The target was an anti-sigma factor antagonist with the sequence: MREREEAVAERTSGVLVVEVRGELDIATVLRWTTLIEAAICELPEPHLLVLDLASLEFLSAHGAGGLLEAMKCCRDRGIAGCLIVTPGSVADRVVRLTGLADRVRVFPNRLTAIAACQPEEVRWLPA

The starting design was a 91-residue minibinder: PKEDPEKIAKELFEVIVEEQKRSKEPNLEAILLGAKSLVKMFSEEYKTKEERKKFMKMVNVFALLTYEKFLDAFEKEGITFEEFLEFILEN

Predicted complex (target, then binder):
């Protein structure tokens, strides 16, 4: 099968995983958020969205804003949402500096995220 | 008890600067939209009257740093500091 450098959306047992590759910036963010929002709306509706940024080469400020909006869309539908971010990566730095890590749960890998994110809610942990 | 507005502004400024190092010339569209996105994200964190004062201070410092850093690009496009500030605060 011919493989392009594009997003891969996978569905397994109510978990929607979207792998974001390449760059997430002003040139790409609308395509990514449109894909995510469309995938969320497909039946059967997922209980967990995992945005996997581990292979992302670059995350811009505008891209981070787009990720937050996509996660709010999930929250509005009762879908739990989280990010996979490699510790120490450029994406990790942007997610932390923009405050996105305080708004959305972040995990180092998919298995940890799936185990931790029950289909209860998407929100900040209590202080 | 809130974070230092100037420190936050400098951190946001550095996100923009690092992003722009990837291109040979400043990309003003990326600067404008990126700055607006950052301001929007932080606006949601500042809700009380006292917090909103800190937010505005942070935004003004961030905008000044960014405008000064990329002055040639802003002037080439004819965008004043006030227009830039208004744009990034626009919802």
């Amino acid at each position: 099968m011919r493989e392009r450098e594009e997003a891969v959306a996978e569905r397994t047992s109510g978990v929607l995983v979207v792998e974001v590759r390449g760059e997430l910036d002003i040139a790409t963010v609308l395509r990514w958020t449109t894909l995510i929002e469309a995938a969320i709306c497909e039946l059967p509706e997922p209980h967990l969205l995992v945005l996997d940024l581990a292979s992302l080469e670059f995350l811009s400020a505008h891209g981070a804003g787009g990720l937050l909006e996509a996660m709010k869309c999930c929250r509005d539908r009762g879908i739990a949402g989280c990010l996979i971010v490699t510790p120490g990566s450029v994406a990790d730095r942007v997610v932390r500096l923009t405050g996105l890590a305080d708004r959305v749960r972040v995990f180092p890998n998919r298995l940890t995220a799936i185990a931790a994110c029950q289909p209860e809610e998407v929100r900040w942990l209590p202080a | 008890p809130k974070e230092d507005p100037e420190k936050i502004a400098k951190e946001l400024f550095e996100v923009i600067v690092e992003e722009q190092k990837r291109s040979k010339e400043p990309n003003l569209e990326a600067i404008l939209l990126g700055a607006k996105s950052l301001v929007k994200m932080f606006s949601e964190e500042y809700k009380t009257k006292e917090e909103r004062k800190k937010f505005m201070k942070m935004v003004n410092v961030f905008a000044l740093l960014t405008y000064e850093k990329f002055l040639d690009a802003f002037e080439k496009e004819g965008i004043t500091f006030e227009e830039f500030l208004e744009f990034i605060l626009e919802n």

The site comprised target loop residues E23, I26, F58 and S60, the helix beginning at A61, and a largely helical stretch from R93 to R103. The binder met this surface with its first two helices. All structures and outcomes were computed rather than measured, so every effect on binding is a prediction.

The first variant combined L38I and F42R in helix 2, and predicted affinity rose sharply. Isoleucine packed against target A61 and T98, as leucine had. Arginine kept phenylalanine's contact with target T98 and added a hydrogen bond to the L97 backbone, which a phenyl ring cannot form. That bond may have helped, although the mutations were not separated. This variant became the current lead.

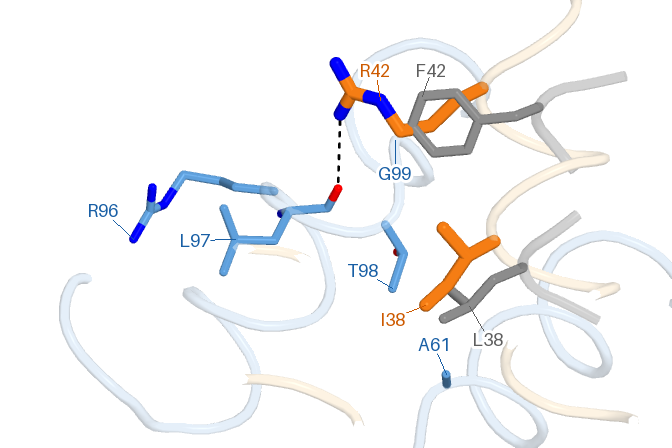
F42R and L38I are shown with old side chains in gray, new ones in orange, and target A61 and R96 to G99 in blue. Only one of the repeated predictions is pictured each time, with dashes for its possible hydrogen bonds; the text goes by what most predictions agree on, which may be fewer bonds.

I8L, in helix 1, increased predicted affinity and was retained. Isoleucine had made no steady target contact, and leucine only grazed target L97. The benefit may have been indirect, since binder R42 gained a hydrogen bond to the target's R96 backbone, packing against G99 and a salt bridge with D102.

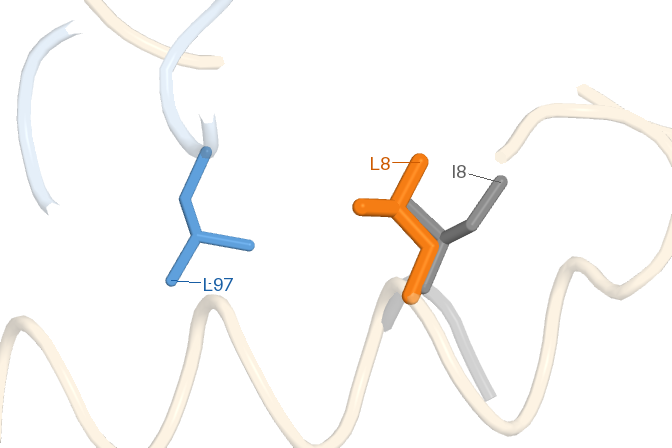
I8L is shown beside target L97.

E19M with S37I was predicted to bind far worse than the current lead. Binder E19 had rested against target F58 and S60 and hydrogen-bonded to the A61 backbone, while binder S37 lay near target A61, H62 and G65. Both replacements removed polar groups, but the complex could not be modeled reliably enough to assign a cause.

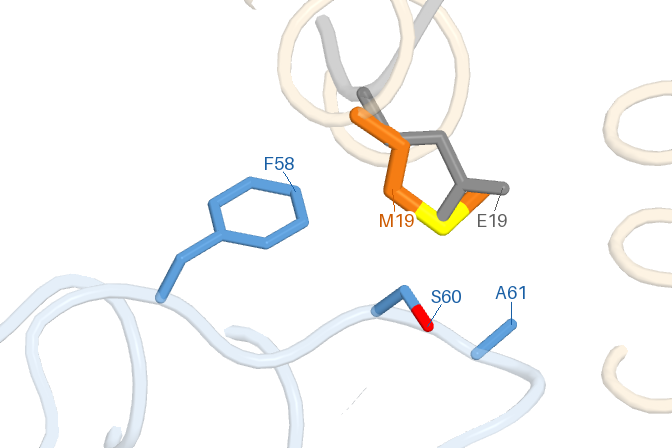
E19M is shown with target F58, S60 and A61.

M41D with R42F was predicted to destabilize the complex severely. No dependable binding arrangement emerged. Binder M41 had sat among target A64, G65, L68, T98 and L100, a largely nonpolar pocket likely to disfavor a charged aspartate. Phenylalanine also lacked the groups for arginine's hydrogen bonds and salt bridge.

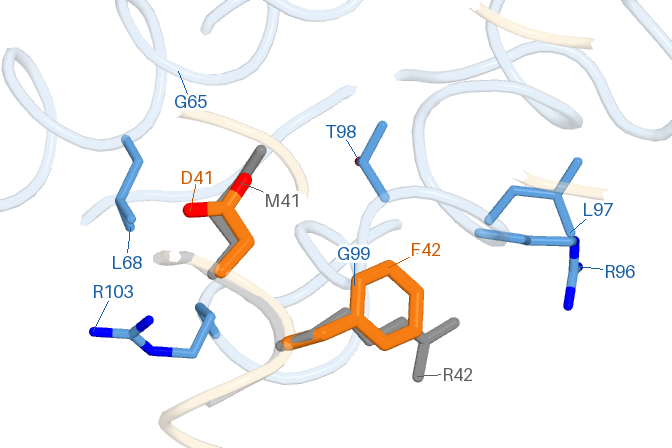
M41D and R42F are overlaid on the current lead's pose, with target G65, L68, R96 to G99 and R103.

With K40A and R42K, predicted affinity fell. Alanine gave up a salt bridge to target E69, while also removing a positive charge near K72. Lysine at binder position 42 preserved the target L97 backbone bond and T98 packing, but not the contacts with R96, G99 and D102. Its single amino group may have been an incomplete substitute for arginine's branched guanidinium.

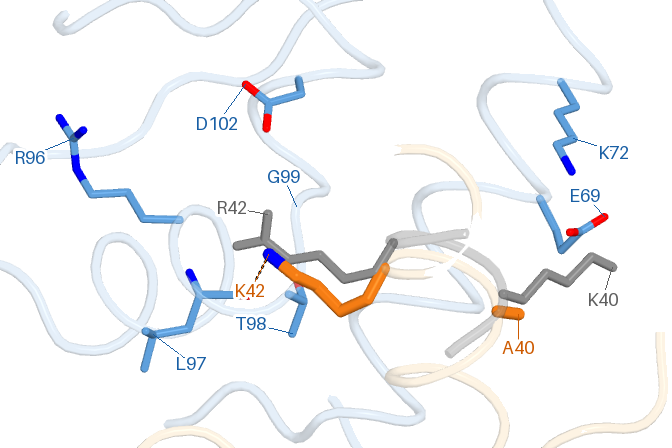
K40A and R42K are shown with target E69, K72, R96 to G99 and D102.

E19T with S37D lowered predicted affinity substantially. Threonine still packed against target F58 and S60 but lost the A61 backbone bond, and binder V15 lost contact with target L97. Aspartate gained a hydrogen bond to target H62 and closer packing with H62 and G65, yet these additions did not rescue the pair.

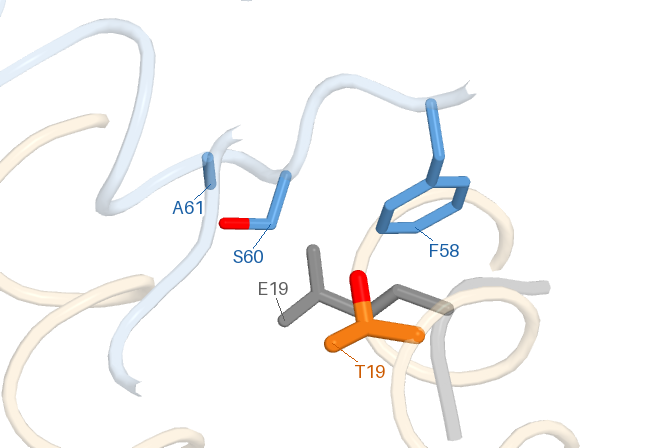
E19T is shown with target F58, S60 and A61.

S37N with K40T was predicted to be highly damaging. Asparagine replaced serine's light contacts with a hydrogen bond to target H62 and packing against G65. Threonine lost the target E69 salt bridge and merely brushed R103, while binder R42 lost its bridge to target D102. The missing charge pairs may have contributed, but neither mutation was tested alone.

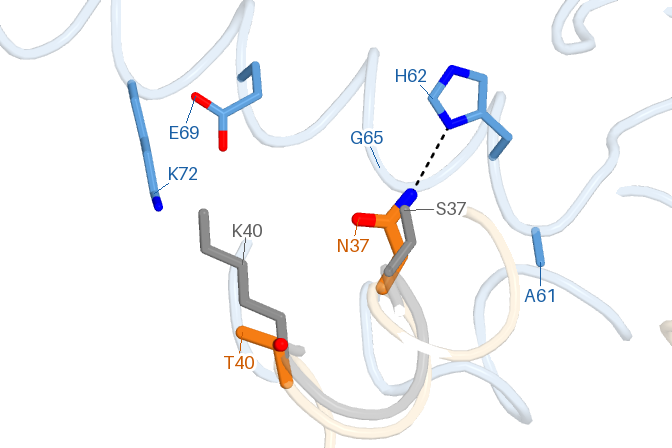
S37N and K40T are shown with target A61, H62, G65, E69 and K72.

Combining L8I and R42L produced a large decrease in predicted affinity. The binder could not be placed on the target with confidence. L8I reversed the earlier favorable mutation near target L97, and R42L probably added to the cost, because a leucine side chain cannot hydrogen-bond to the target backbone or pair with D102.

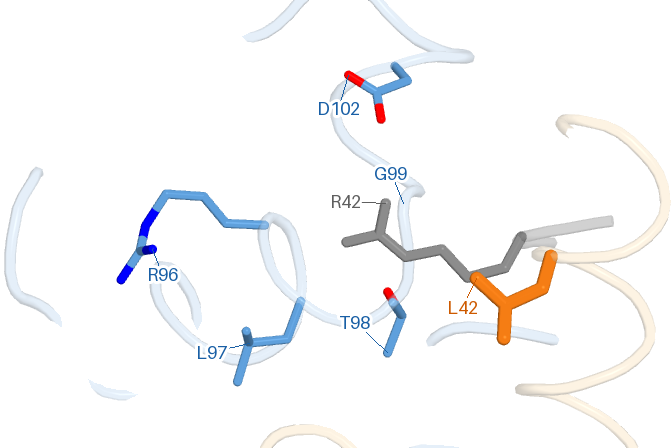
R42L is shown with target R96 to G99 and D102.

The helix 1 pair V15W and E19T was predicted to bind much worse. Valine had touched only target L97, whereas tryptophan also reached S60, A61, V94 and T98. Threonine kept only the contact with target F58, and binder R42 lost its bonds to target R96 and D102. Broader packing apparently did not compensate for the polar interactions lost.

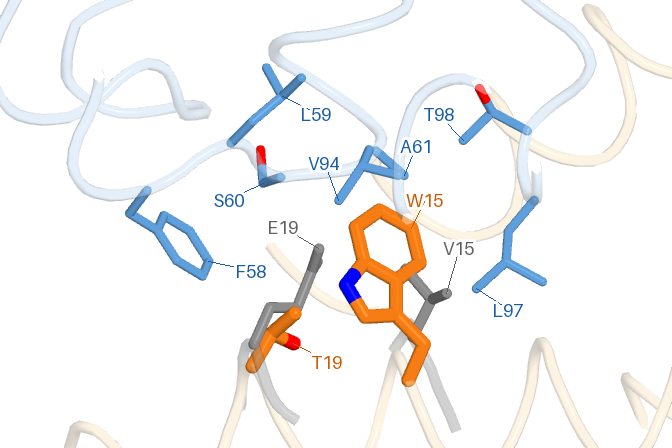
V15W and E19T are shown with target F58 to A61, V94, L97 and T98.

With E14K and I38F, predicted affinity fell steeply. The charge reversal in helix 1 removed a salt bridge to target R93. Phenylalanine contacted target A61 and T98 as isoleucine had, but its bulk may have shifted helix 1, since binder V15 left target L97 and binder E19 lost its bond to target A61.

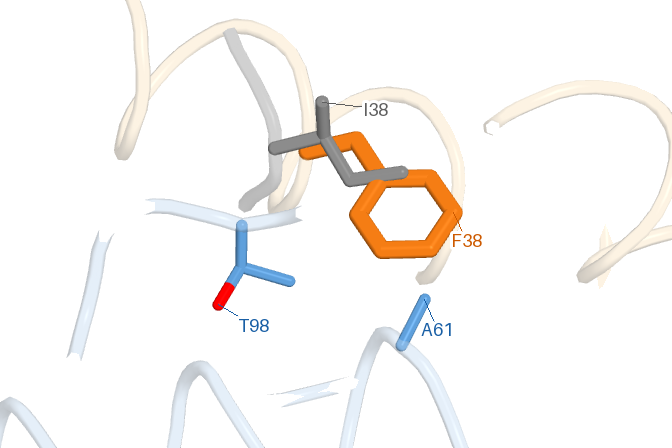
I38F is shown with target A61 and T98.

E19D alone decreased predicted affinity. Aspartate kept the negative charge and the packing against target F58 and S60, but lost the A61 backbone bond. Because the side chains differ by one methylene group, the result suggested that reach mattered at this position.

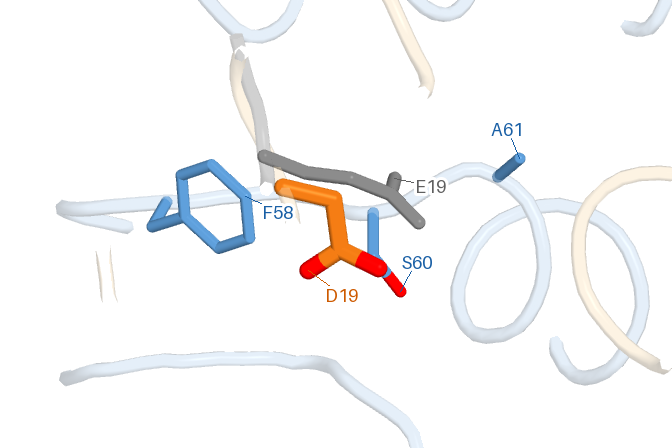
E19D is shown with target F58, S60 and A61.

R42S with E44Q was predicted to destabilize the complex strongly. Serine reduced arginine's network to a glancing contact with target T98. Glutamine still packed against target R103 but exchanged a salt bridge for a hydrogen bond. Either loss could have contributed.

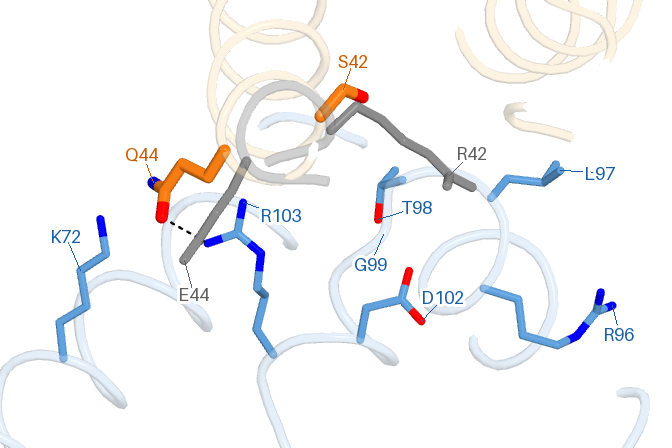
R42S and E44Q are shown with target K72, R96 to G99, D102 and R103.

E19D with R42Q was predicted to bind far worse. Here aspartate kept the target A61 backbone bond and S60 contact but lost F58. Glutamine hydrogen-bonded to the backbone of target L97 and T98, without arginine's bond to R96 or salt bridge to D102. The decline exceeded that of E19D alone, suggesting that a neutral donor could not stand in for arginine.

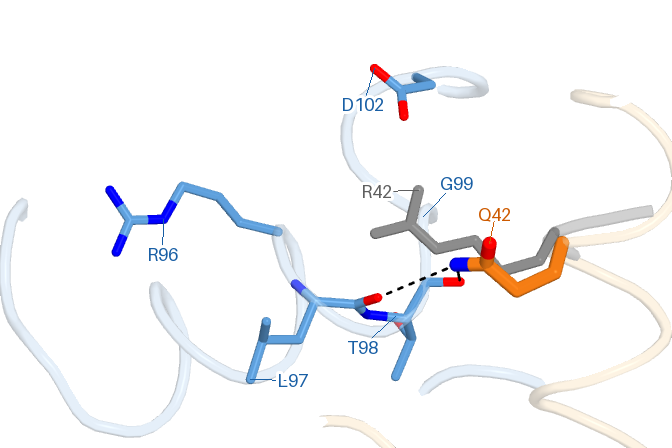
R42Q is shown with target R96 to G99 and D102.

S23Y with E45L raised predicted affinity, and this variant became the current lead. In a binder loop, tyrosine lightly touched target I26, where serine had made no steady contact. In helix 2, leucine packed against target D102 and removed a negative charge from beside it, plausibly relieving repulsion, although its effect was not isolated. Binder E19 lost its bond to target A61 and binder K40 its bridge to target E69, so neither interaction appeared indispensable.

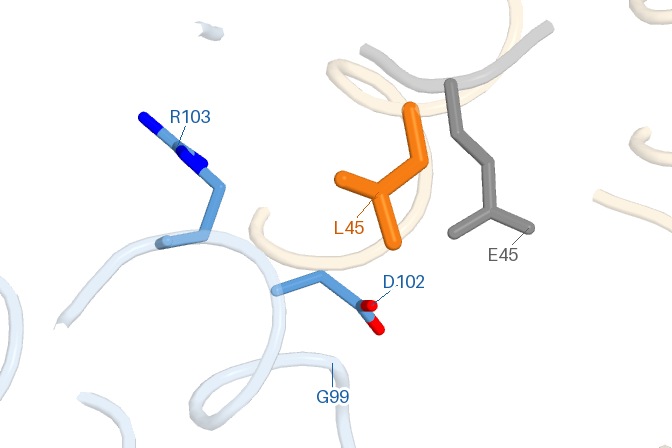
E45L is shown with target G99, D102 and R103.

I38Y with R42W greatly decreased predicted affinity. In the current lead, binder I38 packed against target A61, while binder R42 bonded to the target L97 backbone and touched T98. Two large aromatic residues may have crowded this region, but the modeled complex was too uncertain to confirm it.

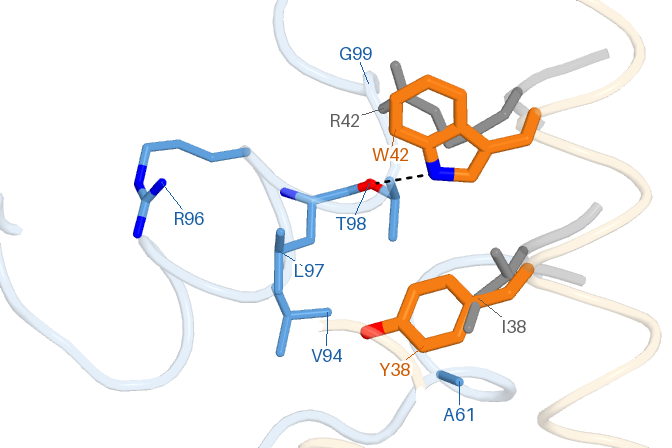
I38Y and R42W are shown with target A61, V94 and R96 to G99.

L33M, in helix 2, left predicted affinity essentially unchanged and was not retained. Methionine, also nonpolar, covered target I26 and H62 as leucine had. Salt bridges returned from binder K40 and E44 to target E69 and R103, respectively, without a net benefit.

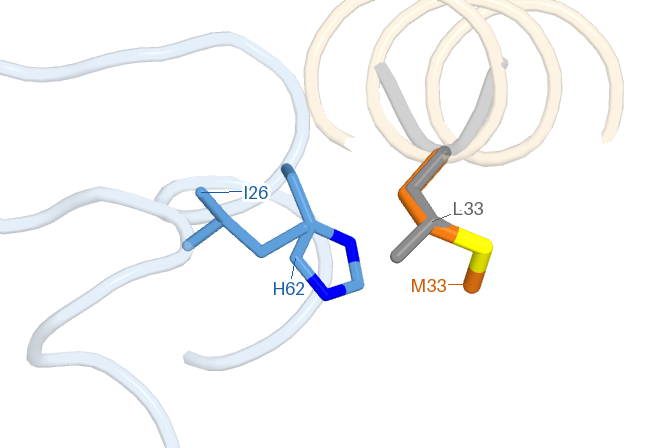
L33M is shown with target I26 and H62.

L33W with M41L was predicted to be tolerated, roughly matching the current lead without replacing it. Tryptophan maintained the contacts with target I26 and H62, suggesting room for a larger side chain. Leucine occupied methionine's nonpolar pocket, losing target G65 but hydrogen-bonding through its backbone to R103.

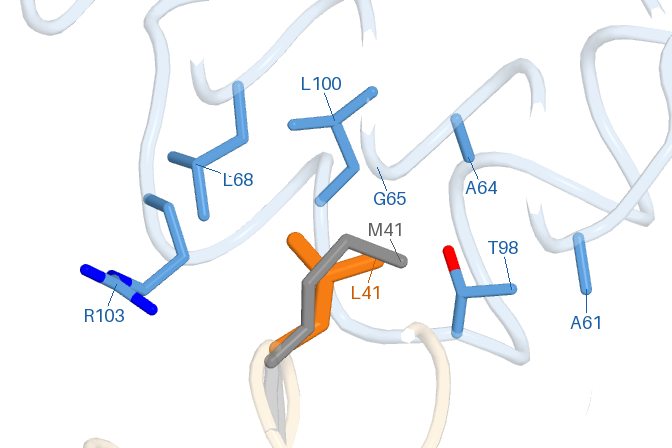
M41L is shown with target A61, A64, G65, L68, T98, L100 and R103.

S37A made little difference to predicted affinity, and the current lead was kept. Alanine gave up serine's hydrogen bond to target H62 and only skimmed A61, H62 and G65, implying that the bond contributed little.

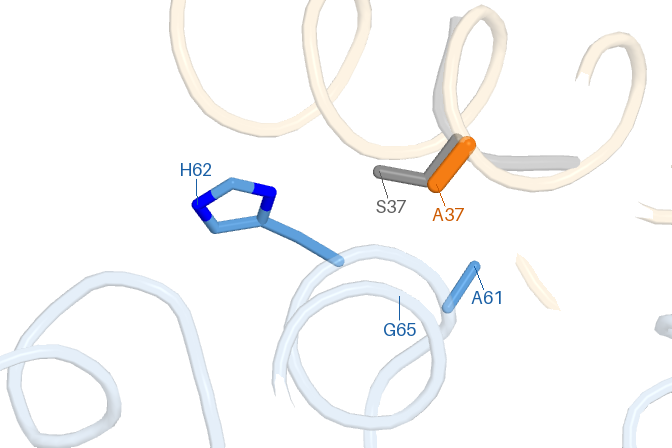
S37A is shown with target A61, H62 and G65.

The best design carried I8L, S23Y, L38I, F42R and E45L and was predicted to bind far better than the start, with a confidently modeled interface. Its sequence was: PKEDPEKLAKELFEVIVEEQKRYKEPNLEAILLGAKSIVKMRSELYKTKEERKKFMKMVNVFALLTYEKFLDAFEKEGITFEEFLEFILEN

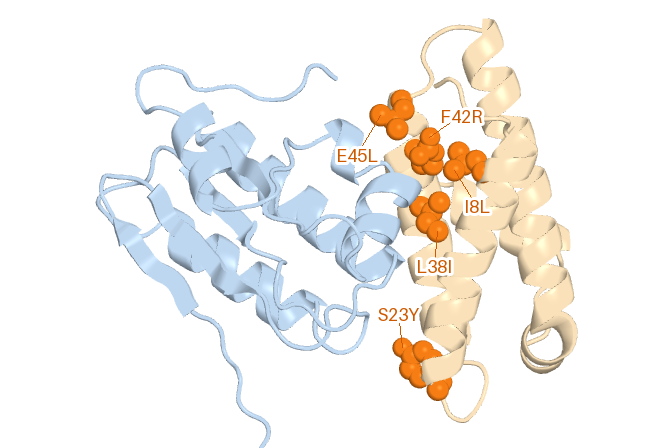
The final complex is shown with the target in pale blue, the binder in pale orange and side chains that differ from the start as orange spheres.

Overall, the predictions favored a binder whose helix 2 combined nonpolar packing with an arginine at position 42 directed at the target backbone around L97. Every variant replacing that arginine fared worse, although each carried a second mutation. Methionine or leucine at binder position 41 suited the pocket lined by target L68, T98 and L100, and isoleucine at 38 suited the surface at target A61. Binder position 33 accepted leucine, methionine or tryptophan against target I26 and H62, and position 37 accepted the small residues serine and alanine.

On binder helix 1, the predictions favored leucine at position 8, near target L97, and glutamate at 19, against target F58 and S60. Tyrosine at binder position 23 and leucine at 45, beside target D102, were favored as a pair. The predictions argued against shortening binder E19 and, with the lesser certainty of paired mutations, against a negative charge at 41, aromatics at 38, larger residues at 37, tryptophan at 15 and charge reversal at 14.